This site on a nucleotidyltransferase substrate-binding family protein from Fusobacteriaceae posed a problem of mixed chemistry. Nonpolar side chains and glycine-containing loops lay among glutamates, lysines and an aspartate, so a binder had to cover a greasy surface while accommodating the charges around it.

Target sequence: MGKRWSEKIKDLENAVSRLDEAIKDSKKIELSTLKDGVIQRFEFTLELSWKILKTYLVNEGIDCVNTPKSVMREAYKAGIIKNGEIWIEMIDDRNLTSHIYSQSMADDIYLRITKKYFKELDLLFHFLKEMNF

Starting design, an 83-residue minibinder: GKKEKERRKKIKKEIKLLKIAIKIAQTALKYYYSKRGAIYASEYLKFLGEDVDENDHEELAKVLRKKIGEKEKEIKKLEAKLQ

Backbone model:
Amino acid sequence: MGKRWSEKIKDLENAVSRLDEAIKDSKKIELSTLKDGVIQRFEFTLELSWKILKTYLVNEGIDCVNTPKSVMREAYKAGIIKNGEIWIEMIDDRNLTSHIYSQSMADDIYLRITKKYFKELDLLFHFLKEMNF
Amino acid sequence: GKKEKERRKKIKKEIKLLKIAIKIAQTALKYYYSKRGAIYASEYLKFLGEDVDENDHEELAKVLRKKIGEKEKEIKKLEAKLQ
């Protein structure tokens, strides 16, 4: 496999940690640029999460197609993720972020990240961190 | 034949999914005393149809061990079908 599993997990750890930091900072001061930073770190963390999750599923012998939604459906069937609908929403929001044209849209995505998306990303990271191969 | 090949492939995939589920439960058993681990365990059990409070650490561990045993028995049944 290309990059070692430990290196992949370190990258994800950094992404989750930096997203958590951005969320905490955004709660101290209400600034649109801090919310934009949260959204940007969410995009990167989600992208990394589904790709690493695909690597894990393939290693376990689960056939996956190359789309984020298909990876999440297989992970849900396996019980790795518990809230499949939230993960589909995350993917849809990530795709929507290239079309944000109002502060209202940015605020809505930001709130979903802080209220429910970060928890899902953090839980998946801690599952993957415990896998060795 | 062709139907038998598909039946065996489906059974083998089901065994793989059960083995992953056991790994999930074992991971939860490793960390259930921590706040994050207790949340993880409680949410996994809720996914499996069990409503166990994340603060009830003894019950979390008890139900997780029960689920592992159930899944191990199911794997043995499925493996027998491949004989």
């Amino acid at each position: 496999m290309g990059k070692r599993w430990s290196e992949k997990i370190k990258d994800l750890e950094n992404a989750v940690s930096r997203l958590d930091e951005a969320i905490k900072d955004s709660k101290k001061i209400e600034l649109s640029t801090l919310k934009d930073g949260v959204i940007q770190r969410f995009e990167f963390t989600l992208e990394l999460s589904w790709k690493i999750l695909k690597t894990y599923l393939v290693n376990e012998g689960i056939d996956c197609v190359n789309t984020p939604k298909s990876v999440m459906r297989e992970a849900y069937k396996a019980g790795i993720i518990k809230n499949g609908e939230i993960w589909i929403e995350m993917i849809d929001d990530r795709n929507l972020t290239s079309h944000i044209y109002s502060q209202s849209m940015a605020d809505d995505i930001y709130l979903r990240i802080t209220k429910k998306y970060f928890k899902e990303l953090d839980l998946l990271f801690h599952f993957l961190k415990e896998m060795n191969f | 034949g062709k139907k038998e090949k598909e039946r065996r492939k489906k059974i083998k995939k089901e065994i793989k999914l059960l083995k992953i589920a056991i790994k999930i439960a074992q991971t939860a058993l490793k960390y259930y005393y921590s706040k994050r681990g207790a949340i993880y365990a409680s949410e996994y059990l809720k996914f499996l149809g069990e409503d166990v409070d994340e603060n009830d650490h003894e019950e979390l561990a008890k139900v997780l061990r029960k689920k592992i045993g159930e899944k191990e028995k199911e794997i043995k049944k499925l493996e027998a079908k491949l004989q």

All structures and effects on binding were computed from a structural model of the interface, and none was measured.

## Step 1: Y44F

Y44F removed the hydroxyl from Tyr44, on the binder's second helix, which lay against target Lys82. Binding dropped relative to the starting design, per the model. No reliable pose emerged, so a useful role for the hydroxyl was only an inference.

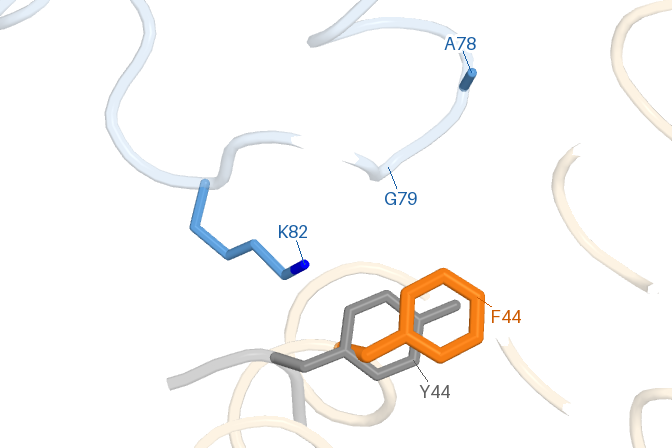
Y44F, with the old side chain gray, the new one orange, and target Ala78, Gly79 and Lys82 blue. Dashes in these pictures mark polar contacts in a single prediction; the text counts only contacts that most of the models share.

## Step 2: F47W

F47W enlarged a second-helix ring that rested on target Tyr76, Gly79 and Lys82. According to the model, binding was essentially unaffected. Tryptophan met the same three residues, suggesting that its extra surface added little, and Phe47 stayed.

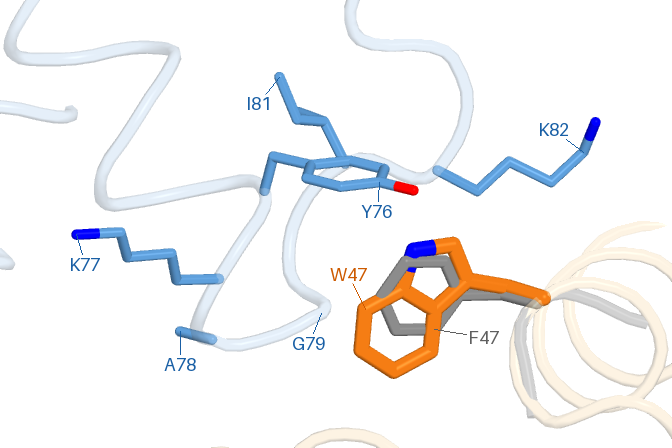
F47W beside target Tyr76, Gly79 and Lys82.

## Step 3: K23Y

K23Y replaced a first-helix lysine that formed a salt bridge with target Glu60. With tyrosine there, predicted affinity fell sharply. The binder could not be placed with confidence, plausibly because a bulky neutral ring could not replace the charge pair.

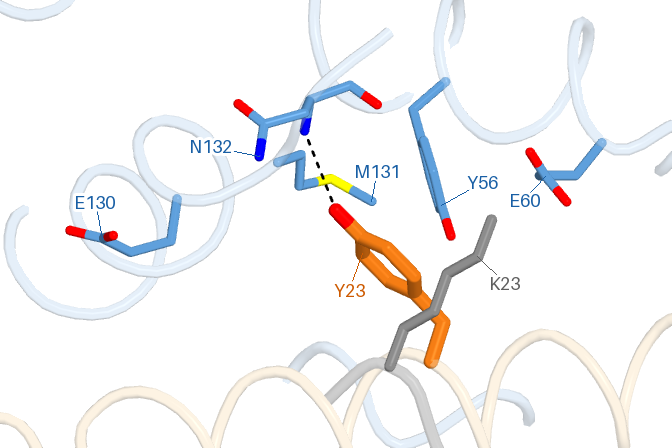
K23Y near target Tyr56, Glu60 and Met131.

## Step 4: I20L

I20L was tried on the first helix, where Ile20 nestled among target Glu60, Ile62, Ala78 and Ile80. Modelled binding dropped, and the pose was uncertain. Leucine matches isoleucine in size but branches farther from the backbone, so shape probably mattered here.

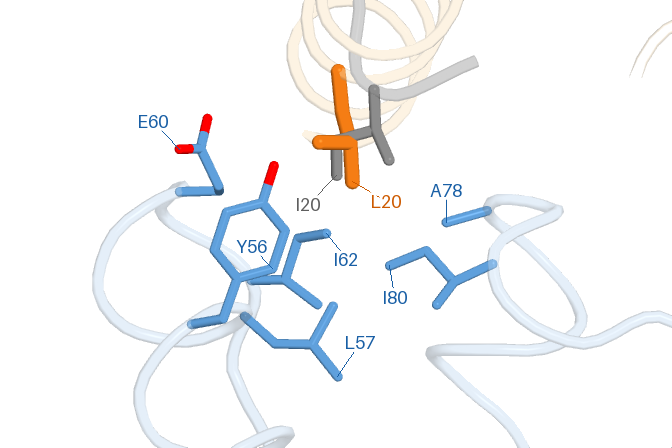
I20L among target Glu60, Ile62, Ala78 and Ile80.

## Step 5: K23E

K23E reversed the charge of binder Lys23, the partner of target Glu60. According to the model, this decreased binding, and no dependable pose remained. Repulsion may have contributed, but neutral tyrosine had fared worse still, making the lost positive charge the likelier common cause.

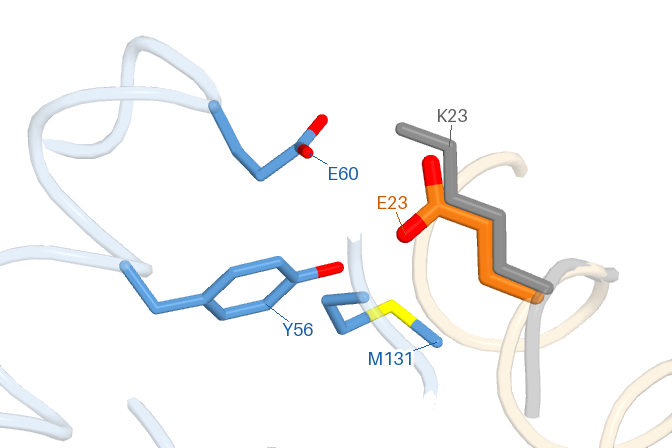
K23E laid onto the earlier design's pose, with target Tyr56, Glu60 and Met131.

## Step 6: Y31I

Y31I altered the loop after the binder's first helix, where Tyr31 leaned on target Glu130 and hydrogen-bonded to it. With isoleucine in place, predicted affinity rose greatly, and this variant became the running best.

Ile31 still touched Glu130, without the hydrogen bond. Binder Thr27 gained contact with target Phe127 and Met131, and binder Lys30 bonded to the Glu130 backbone, although binder Glu43 lost its salt bridge to target Lys119. Removing the ring may have let the end of the helix settle closer.

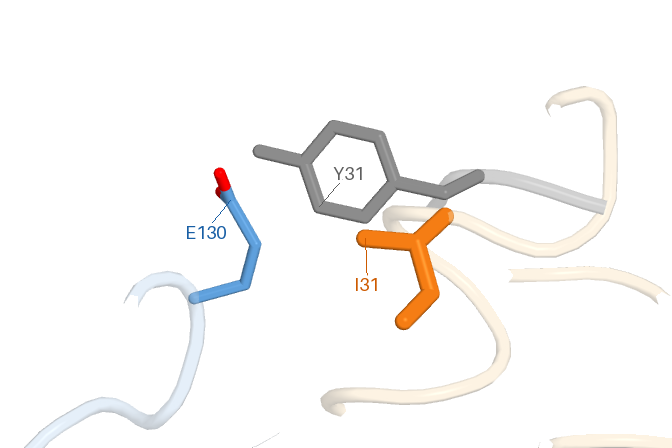
Y31I beside target Glu130.

## Step 7: I31M

I31M was tried next, making the loop side chain against target Glu130 longer and more flexible. Binding held steady, per the model. Methionine also reached target Phe127, but extra nonpolar contact here seemed to be worth little, and Ile31 was kept.

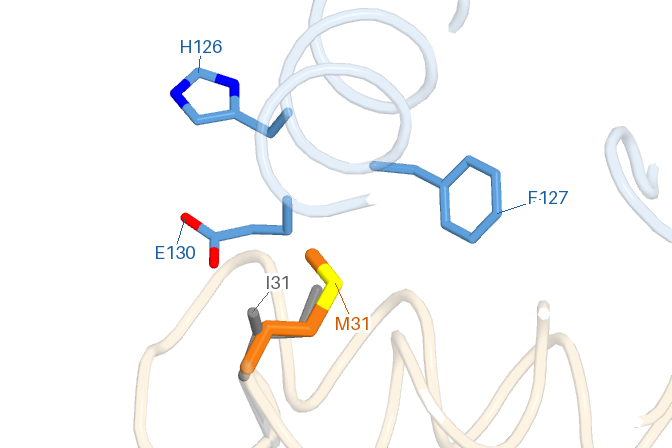
I31M with target His126, Phe127 and Glu130.

## Step 8: T27I

T27I changed a first-helix threonine that sat against target Phe127, Glu130 and Met131. The model indicated decreased binding. Isoleucine kept those neighbours, and binder Glu43 regained target Lys119, but binder Arg36 lost its hydrogen bond to target His126 and binder Tyr40 left target Leu123. The added bulk may have shifted how the second helix sat.

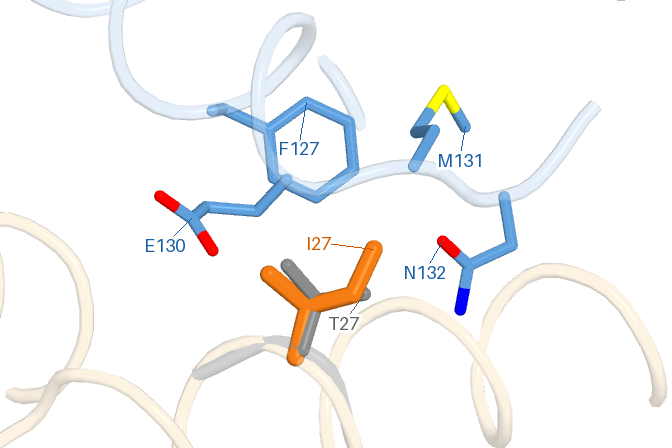
T27I against target Phe127, Glu130 and Met131.

## Step 9: T27A

T27A instead shortened the threonine facing target Phe127, Glu130 and Met131. With alanine there, computed affinity fell steeply. Ala27 only grazed Met131, and binder Lys30 and Tyr40 lost hydrogen bonds to the target backbone at Glu130 and Ile80, respectively. Threonine's intermediate size, and perhaps its hydroxyl, appeared to suit this spot.

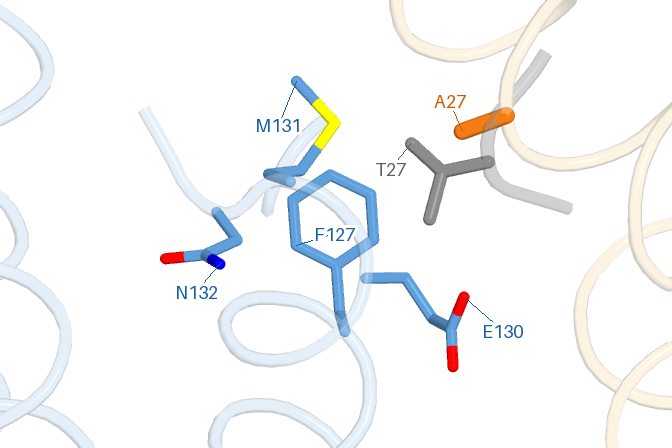
T27A near target Phe127, Glu130 and Met131.

## Step 10: E43D

E43D was tried on the second helix, where Glu43 now only brushed target Lys82, Asn83 and Leu123. Predicted binding held steady. Aspartate lay against Lys82 without forming a salt bridge, apparently exchanging one modest contact for another, and Glu43 remained.

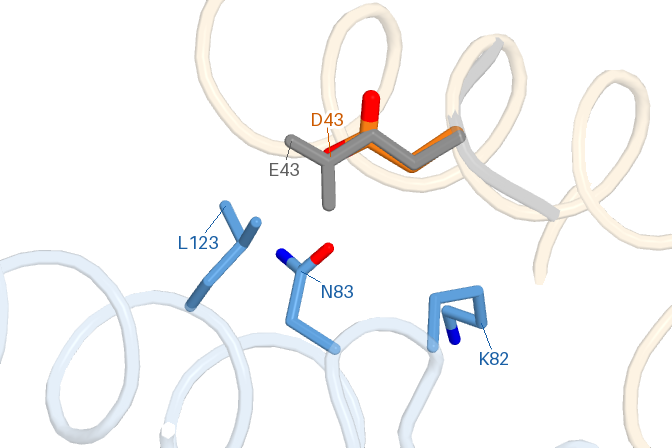
E43D with target Lys82, Asn83 and Leu123.

## Step 11: I24N

I24N put an amide on the first helix where Ile24 had covered target Gly79, Ile80 and Phe127. According to the model, binding decreased severely. No trustworthy pose was available, but burying a polar group against this nonpolar patch would probably cost hydrogen bonds to water with little in return.

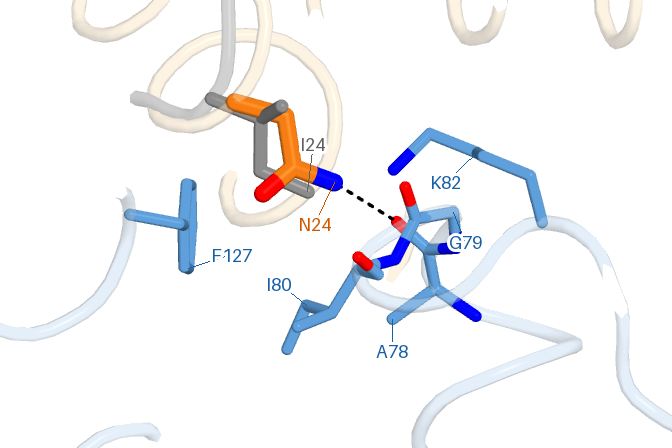
I24N facing target Gly79, Ile80 and Phe127.

## Step 12: K16Y

K16Y replaced a first-helix lysine that lay over target Gly61 and hydrogen-bonded to its backbone. With this mutation, predicted affinity fell a long way, and the binder's placement became unclear. A rigid ring likely could not reach the target loop as the flexible amine had.

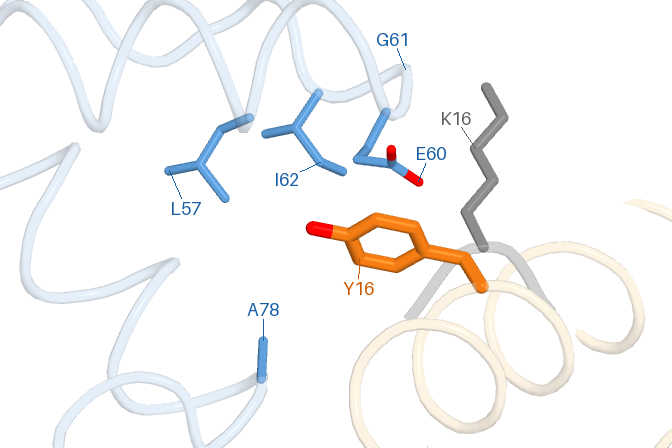
K16Y beside target Glu60, Gly61 and Ile62.

## Step 13: R36N

R36N was tried at a second-helix arginine that formed a salt bridge with target Asp122 and a hydrogen bond with His126. Binding dropped, per the model. Asparagine still touched and bonded to His126 but lost Asp122, which pointed to the value of arginine's reach and charge.

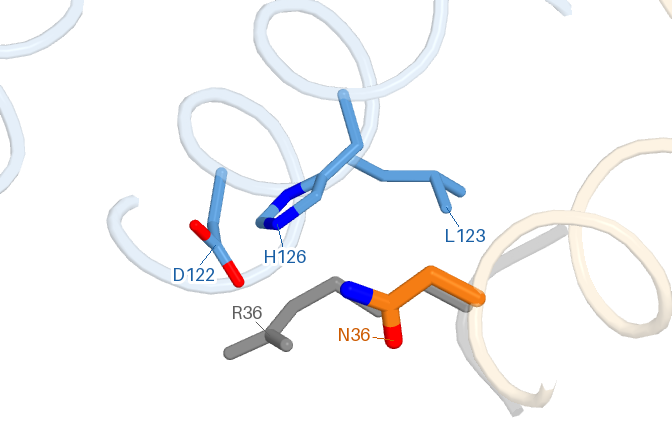
R36N with target Asp122, Leu123 and His126.

## Step 14: I31D

I31D placed an acid in the binder's loop, where Ile31 rested on target Glu130. According to the model, binding increased, and the mutation was carried into the running best.

Asp31 itself only skimmed target His126. Binder Lys30 traded its backbone hydrogen bond for a salt bridge with target Glu130, binder Glu43 paired with target Lys119, and binder Tyr40 reached His126 while losing its bond to target Ile80. Binder Thr27 also lost target Met131. The benefit was probably indirect, with a small polar loop residue letting other side chains rearrange.

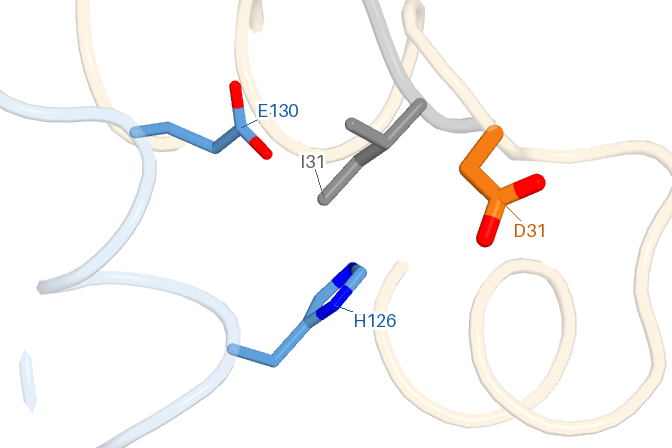
I31D near target His126 and Glu130.

## Step 15: F47I

F47I removed the binder's ring lying across target Tyr76, Gly79 and Lys82. With isoleucine substituted, expected affinity fell heavily, and the model settled on no convincing pose. Since tryptophan had been tolerated, this surface seemed to need a broad aromatic face more than hydrophobicity alone.

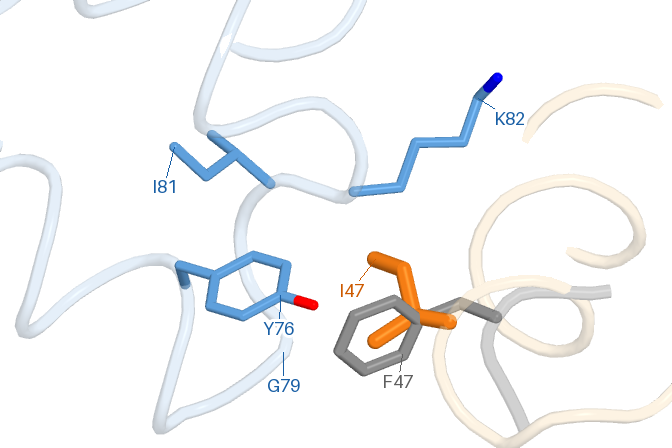
F47I beside target Tyr76, Gly79 and Lys82.

## Step 16: I24V

I24V trimmed one carbon from the binder side chain covering target Gly79, Ile80 and Phe127. Binding rose, per the model, and Val24 joined Asp31 in the running best.

Valine kept all three contacts. Binder Leu17 gained packing against target Ile62 and Lys77, and binder Tyr40 formed a hydrogen bond with target Lys82. A smaller residue that stayed nonpolar, unlike asparagine, may have let both helices seat more closely.

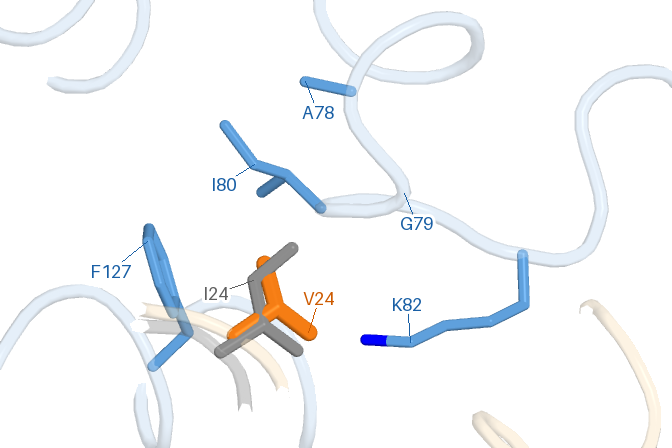
I24V facing target Gly79, Ile80 and Phe127.

## Step 17: L17I

L17I moved the branch point of a first-helix leucine touching target Ile62, Lys77 and Ala78. The model left binding about the same. Isoleucine kept those partners, while target His126 gained a hydrogen bond from binder Asp31 and lost packing with binder Arg36. Either shape seemed to fit, and Leu17 stayed.

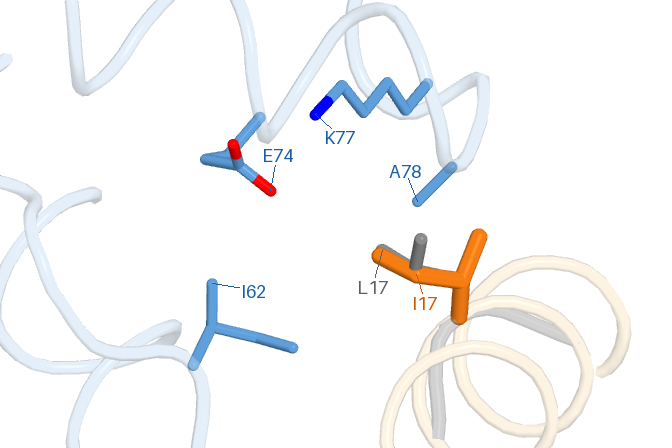
L17I among target Ile62, Lys77 and Ala78.

## Step 18: Y44E

Y44E exchanged the binder's tyrosine against target Lys82 for an acid. With glutamate there, predicted affinity held. Glu44 kept the contact and added a salt bridge, but binder Tyr40 lost its hydrogen bond to that lysine, and binder Val24 and Arg36 lost packing with target Gly79 and His126, respectively. These changes may have cancelled out, and Tyr44 was retained.

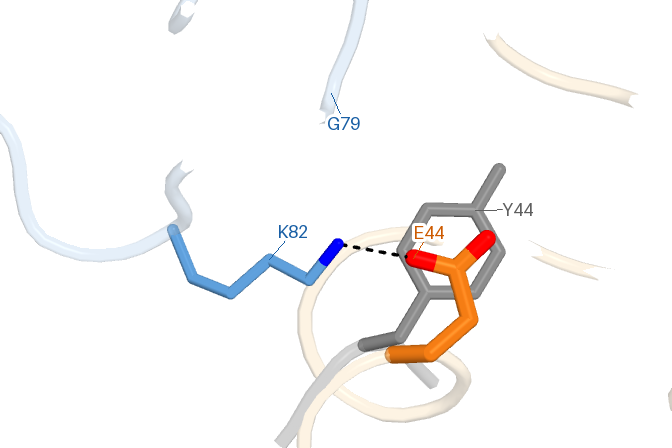
Y44E beside target Gly79 and Lys82.

## The final design

The best design overall came from step 16. It differed from the start by Y31D and I24V, was predicted to bind far better, and had a confidently modelled interface.

Final sequence: GKKEKERRKKIKKEIKLLKIAIKVAQTALKDYYSKRGAIYASEYLKFLGEDVDENDHEELAKVLRKKIGEKEKEIKKLEAKLQ

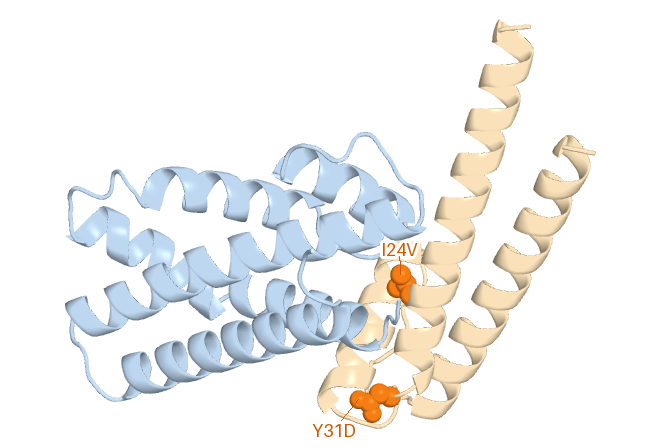
The whole final complex, with the target pale blue, the binder pale orange, and the changed side chains, Val24 and Asp31, as orange spheres.

## What the target wanted

The predictions favored a closely fitted nonpolar core on the binder's first helix, covering target Ile62, Ala78, Gly79, Ile80 and Phe127. Binder position 17 accepted leucine or isoleucine, position 20 preferred isoleucine to leucine, and position 24 did best with valine. Threonine at 27 outperformed both a larger and a smaller residue.

On the second helix, they favored an aromatic ring at 47. Position 44 did better with tyrosine or glutamate than its phenylalanine result suggested for a purely nonpolar group, hinting at a need for a polar tip beside target Lys82. Binder Tyr40 lay across target Leu123, His126 and Phe127, but was never varied.

Around the core, the model preferred long, positive side chains: binder Lys16 at target Gly61, Lys23 at target Glu60, and Arg36 at target Asp122. Binder Lys13, Lys30 and Glu43 formed further salt bridges with target Glu74, Glu130 and Lys119, respectively, though their individual worth was not established. Loop position 31 did best with aspartate, despite making little direct contact.

The predictions argued most strongly against tyrosine at binder positions 16, 23 or 31, asparagine at 24, alanine at 27 and isoleucine at 47.